# Exploring a nanobody interface on a heavy-metal-associated domain

The target, a heavy-metal-associated domain-containing protein from an Ignavibacteria bacterium: MAEKILTIENMSCHHCVMAVQKELGKLPLNSFSVEIGSAKVNYDELKTTLEDIEKAVEEAGYKVRKD

The starting binder, a 126-residue nanobody: EVQLLESGGGLVQAGDSLRLSCAASGRTDSTLVMGWFRQAPGKEREFVAAIATFNGNTYYADSVKGRFTISRDNAKNTVYLQMNSLKPEDTAIYYCAASTWFRNRDYPRESDFQYWGQGTQVTVSS

The site spans a target helix, with His14, Val17, Gln21, Lys22 and Gly25, and a neighbouring strand from Asn30 to Glu35. The binder's CDR3 loop lies along the strand, while CDR1 and CDR2 reach the helix. Numbering is sequential along each chain and follows no antibody scheme.

The structures and the effect of every substitution are computed predictions, not measurements. Each step modifies the best design so far, called the template.

## Step 1: Asp29Ser/Leu32Asn

Q: Should the Asp29Ser/Leu32Asn variant bind worse than the template?

A: Yes, it is predicted to bind worse. In CDR1, Ser29 still touches target His14 but loses the backbone hydrogen bond to target Gln21. Asn32 gains a hydrogen bond to that glutamine while giving up leucine's contact with target Phe32. Either substitution could be responsible, and neither is kept.

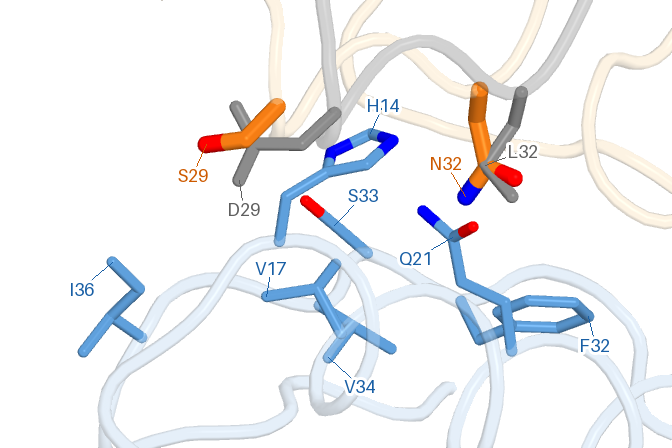
Asp29Ser/Leu32Asn near target His14, Gln21 and Phe32, with old side chains gray, new ones orange and target residues blue. The close-ups each come from a single predicted structure, whose polar contacts are dashed; the discussion ignores those that don't recur across predictions.

## Step 2: Phe54Tyr/Phe102Tyr

Q: Before Phe54Tyr/Phe102Tyr goes on the order sheet, does it hurt binding?

A: Yes, predicted binding suffers badly, and the template stays. Phe54 in CDR2 normally rests against target Gln21, Gly25 and Phe32, while Phe102 in CDR3 also meets target Phe32. With a hydroxyl on each ring, the binder cannot be placed reliably, so there are no new contacts to interpret.

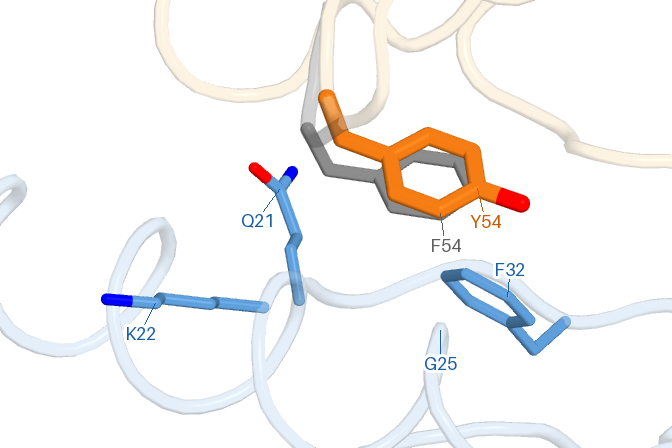
Phe54Tyr beside target Gln21, Lys22, Gly25 and Phe32.

## Step 3: Asp29Tyr

Q: Would Asp29Tyr hurt how the binder sticks?

A: No, it is predicted to help, and it joins the template. Tyr29 keeps aspartate's contact with target His14 and its backbone hydrogen bond to Gln21, and also reaches target Val17 and Ile36. Covering these hydrophobic side chains with a ring plausibly outweighs the loss of binder Ser30's hydrogen bond to the target Val34 backbone.

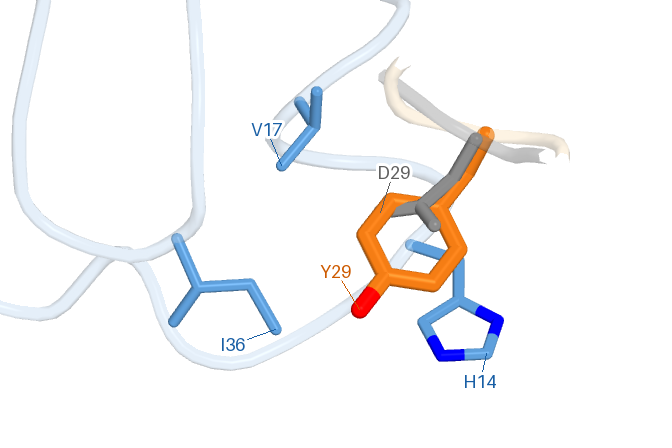
Asp29Tyr with target His14, Val17 and Ile36.

## Step 4: Leu32Gln

Q: What is the effect of Leu32Gln on binding?

A: Negative, by prediction, so leucine stays. Gln32 retains leucine's contacts with target Gln21 and Phe32, touches Ser33, and hydrogen-bonds to Gln21 and the backbones of target Phe32 and Val34. However, binder Tyr29 loses its contact with target Val17 and its bond to Gln21. The new bonds may not repay that disturbance and the cost of taking an amide out of water.

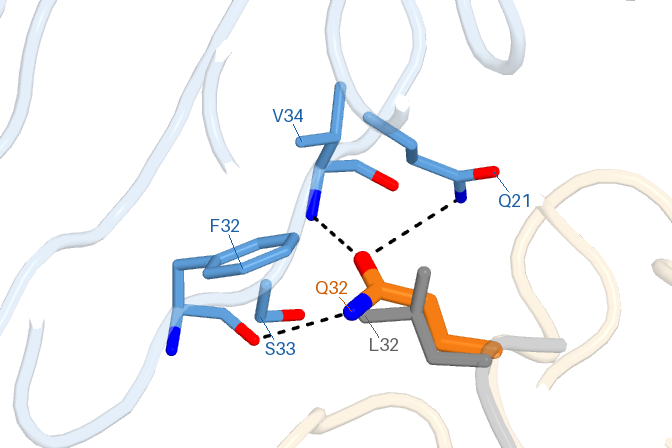
Leu32Gln among target Gln21, Phe32, Ser33 and Val34.

## Step 5: Phe102Met

Q: What would you expect if Phe102Met were tested against the target?

A: Expect much weaker binding, so it is dropped. Methionine keeps both the backbone pairing and the packing with target Phe32, so the contacts alone do not explain the fall. A rigid aromatic ring may fit there better than a flexible chain.

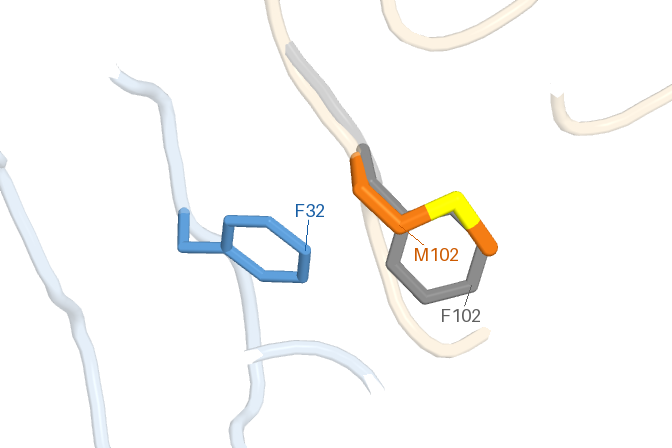
Phe102Met next to target Phe32.

## Step 6: Thr31Ile

Q: What verdict would you give Thr31Ile?

A: Favourable; predicted binding goes up, and Ile31 enters the template. This CDR1 residue becomes more hydrophobic, but only grazes target Gln21 before and after. The contacts offer no reason for the gain.

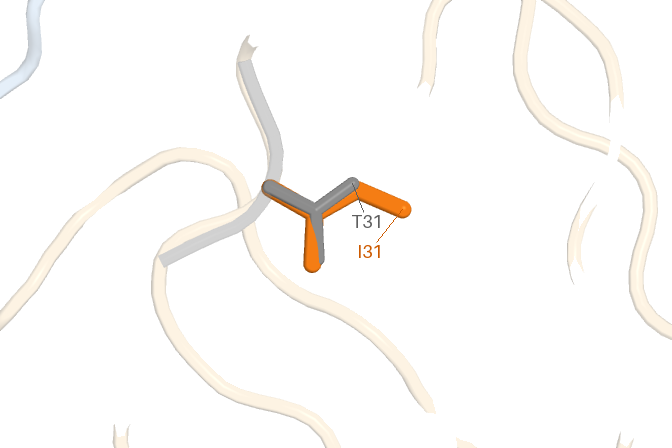
Thr31Ile, with no target residue close enough to be drawn.

## Step 7: Phe54Tyr

Q: Should Phe54Tyr on its own bind worse than the template?

A: Yes, far worse in the prediction, and Phe54 stays. Tyr54 still meets target Gly25 and Phe32 but loses Gln21. A salt bridge from binder Arg27 to target Glu35 also goes, as does binder Asn104's hydrogen bond to the target Leu29 backbone. The added hydroxyl may be hard to accommodate between helix and strand.

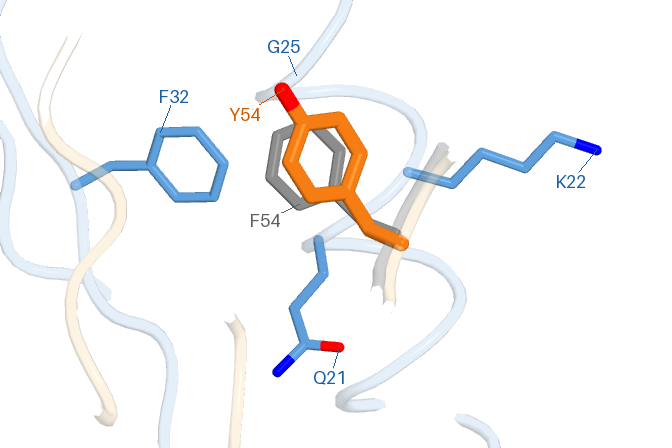
Phe54Tyr with target Gln21, Lys22, Gly25 and Phe32.

## Step 8: Leu32Ala/Arg103Thr

Q: Before we order Leu32Ala/Arg103Thr, does it hurt binding?

A: No, it is predicted to help, and both substitutions carry forward. Ala32 gives up leucine's packing against target Gln21 and Phe32, now just brushing Gln21. In CDR3, Thr103 only skims target Asn30 and Ser31, where arginine leaned on Ser31.

Meanwhile, binder Ser30 regains its bond to the target Val34 backbone and takes over from Tyr29 in bonding to target Gln21. Binder Phe54 also picks up target Lys22. Smaller side chains may let the loops settle better, though neither substitution can be credited alone.

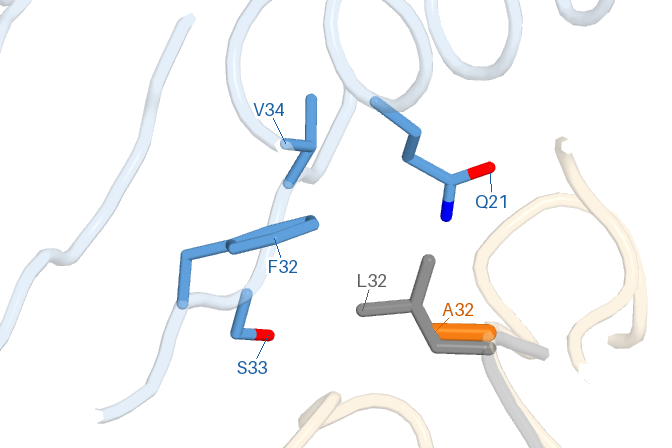
Leu32Ala near target Gln21, Phe32, Ser33 and Val34.

## Step 9: Thr100Asn

Q: Would Thr100Asn loosen the binder's hold?

A: No, the prediction shows no real effect, and Thr100 remains. This CDR3 position bonds to target Ser33 through its backbone, which asparagine does too. That probably explains why the swap matters so little.

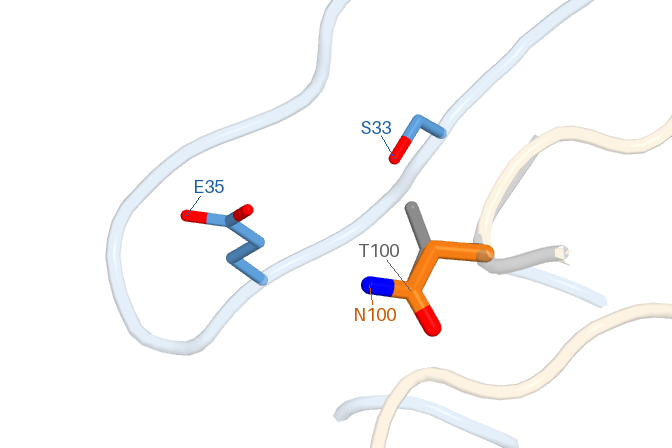
Thr100Asn beside target Ser33 and Glu35.

## Step 10: Ile31Gly/Phe102Tyr

Q: How does Ile31Gly/Phe102Tyr affect binding?

A: Negatively, with a large predicted loss, so the template stands. Gly31 still grazes target Gln21, and Tyr102 keeps its backbone pairing and packing with target Phe32. Elsewhere, binder Tyr29 leaves target His14, and binder Ser30 trades its bonds to target Gln21 and Val34 for contact with Val17. Binder Thr100 adds a bond to target Ser33.

Glycine may loosen CDR1, or the new hydroxyl may fit poorly. This pair cannot separate the two.

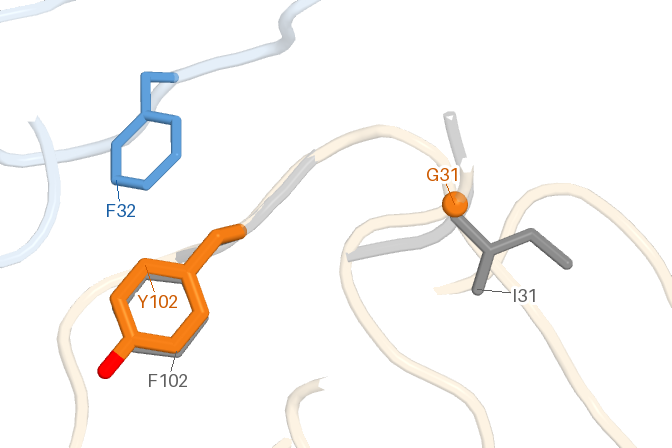
Ile31Gly/Phe102Tyr with target Phe32.

## Step 11: Ala52Ser/Thr100Asn

Q: What would you expect from Ala52Ser/Thr100Asn?

A: Expect roughly unchanged binding, and neither is adopted. Position 52 in CDR2 makes no consistent target contact as alanine or serine, and Asn100 again preserves the backbone bond to target Ser33.

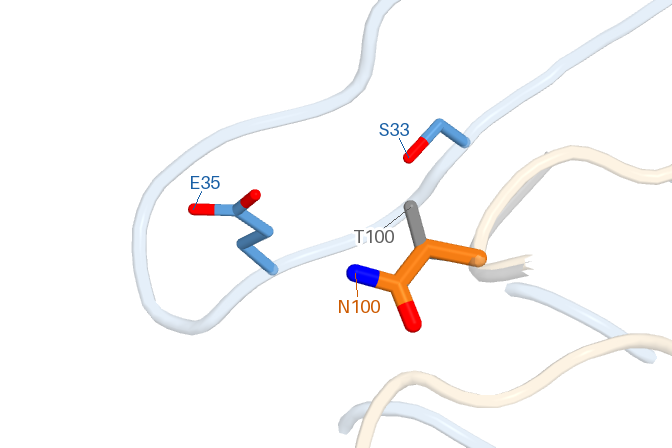
Thr100Asn near target Ser33 and Glu35.

## Step 12: Phe54Leu

Q: What is the verdict on Phe54Leu?

A: Unfavourable; predicted binding drops sharply, and it is discarded. The template's ring presses against target Gln21, Lys22 and Phe32, which leucine only brushes. Binder Ser30 loses both hydrogen bonds, and new contacts from binder Phe102 to target Gln21 and binder Thr103 to target Ser31 do not compensate. Being hydrophobic is apparently not enough here.

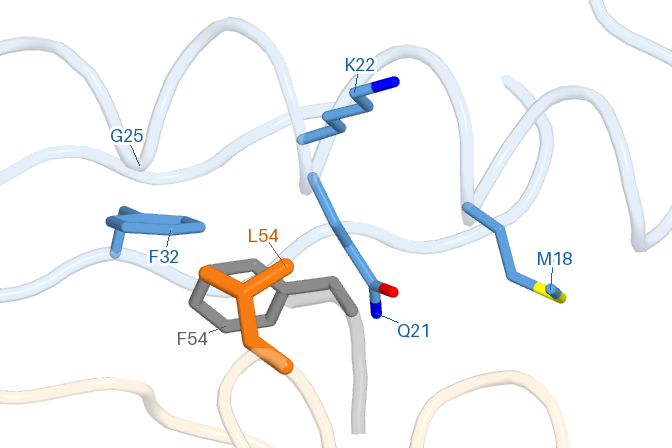
Phe54Leu among target Met18, Gln21, Lys22, Gly25 and Phe32.

## Step 13: Phe54Gln

Q: Should the Phe54Gln variant bind worse than the template?

A: Yes, it is predicted to be far worse, so Phe54 remains. Glutamine bonds to the target Gln21 backbone and touches Lys22, but abandons target Phe32. Binder Phe102 again gains target Gln21, while binder Ser30 loses both bonds. A polar contact seems a poor exchange for the ring's packing.

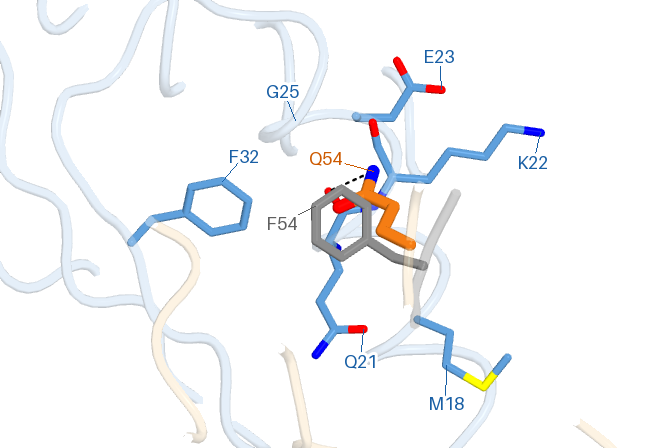
Phe54Gln near target Gln21, Lys22 and Phe32.

## Step 14: Phe54Val

Q: Before Phe54Val is ordered, does it hurt binding?

A: Yes, predicted binding suffers greatly, and the template is unchanged. Valine reaches target Gln21 and Phe32 but no longer Lys22, and binder Ser30 loses its bond to target Val34. The short, branched side chain probably underfills the space.

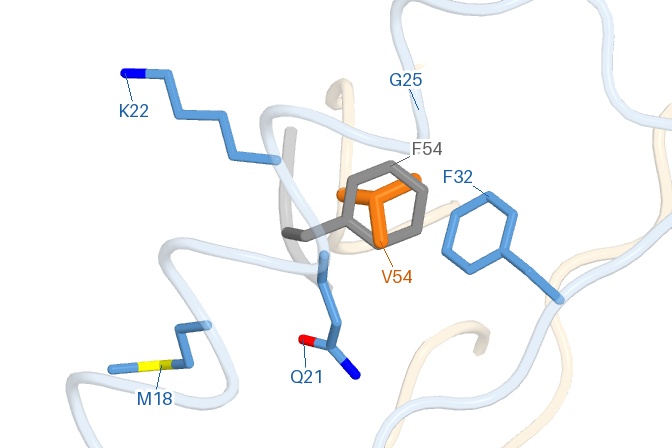
Phe54Val beside target Gln21, Lys22 and Phe32.

## Step 15: Ser30Arg

Q: Would Ser30Arg hurt how the binder sticks?

A: Yes, it is predicted to hurt, so serine stays. Arginine lies against target Glu35 and forms a salt bridge with it, and binder Thr103 gains contact with target Ser31. But serine's bonds to target Gln21 and Val34 disappear. The charge pair may be worth less than those close anchors to helix and strand.

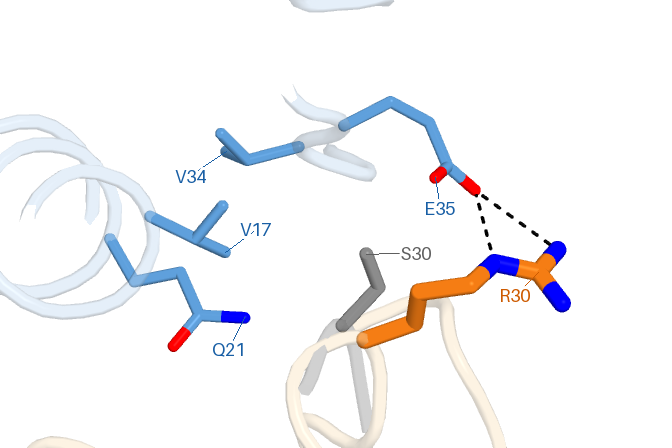
Ser30Arg with target Val17, Gln21, Val34 and Glu35.

## Step 16: Phe54Ser

Q: What is the effect of Phe54Ser, in brief?

A: Strongly negative for predicted binding, and it is not kept. Of the ring's contacts with target Gln21, Lys22 and Phe32, only a faint touch on Gln21 survives. Binder Ser30 also loses its bond to target Val34. Ser54 is probably too small and polar for this spot.

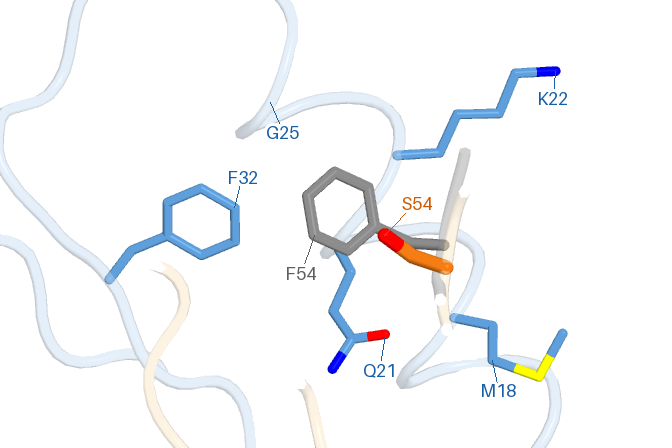
Phe54Ser near target Gln21, Lys22 and Phe32.

## Step 17: Phe54Tyr

Q: What would you expect from Phe54Tyr now that the template carries Ala32 and Thr103?

A: Expect much weaker binding again, so phenylalanine is retained. Tyrosine keeps target Gln21, Lys22 and Phe32 and adds Gly25, while binder Thr103 gains target Ser31. These contacts do not explain the loss, but seeing it on two templates suggests that the hydroxyl is costly, perhaps through crowding or burial without a partner.

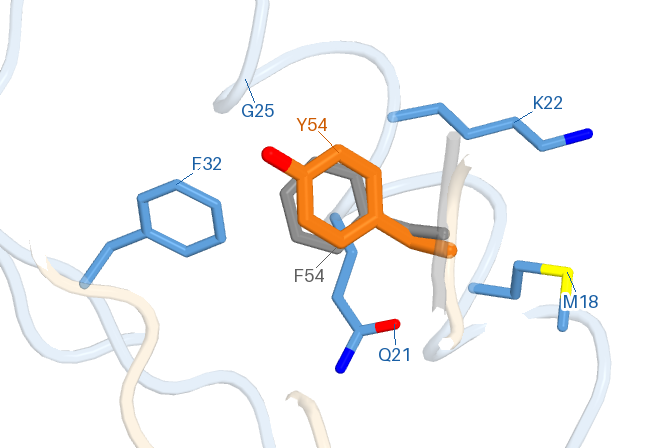
Phe54Tyr among target Met18, Gln21, Lys22, Gly25 and Phe32.

## The final design: Asp29Tyr/Thr31Ile/Leu32Ala/Arg103Thr

The best design combines steps 3, 6 and 8. Its interface is confidently modelled, and it is predicted to bind far better than the starting nanobody.

Its sequence: EVQLLESGGGLVQAGDSLRLSCAASGRTYSIAVMGWFRQAPGKEREFVAAIATFNGNTYYADSVKGRFTISRDNAKNTVYLQMNSLKPEDTAIYYCAASTWFTNRDYPRESDFQYWGQGTQVTVSS

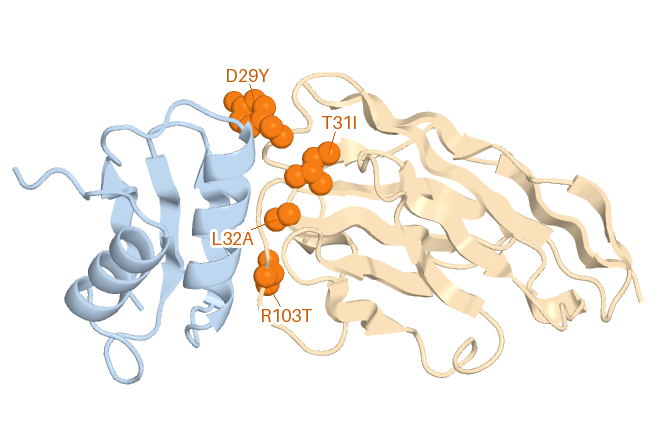
The final complex, with the target pale blue, the binder pale orange and the side chains that differ from the start as orange spheres.

## What this target wants

The predictions favour phenylalanine at binder positions 54 and 102, both against target Phe32. At 54, aliphatic, polar and tyrosine replacements all fare far worse, as does methionine at 102.

Along the strand, binder Thr100, Phe102 and Asn104 supply backbone hydrogen bonds, with asparagine tolerated at 100. Binder Trp101 covers target Ser31, Phe32, Ser33 and Lys40, although neither it nor Asn104 is varied here.

In CDR1, the predictions favour tyrosine at 29 over target His14, Val17 and Ile36, a small hydrogen-bonding serine at 30 and, for unclear reasons, isoleucine at 31. Alanine at binder position 32 and threonine at 103 are favoured as a pair. The predictions argue against adding a hydrogen bond or salt bridge at the expense of the existing fit, as with glutamine at 32 or 54 and arginine at 30.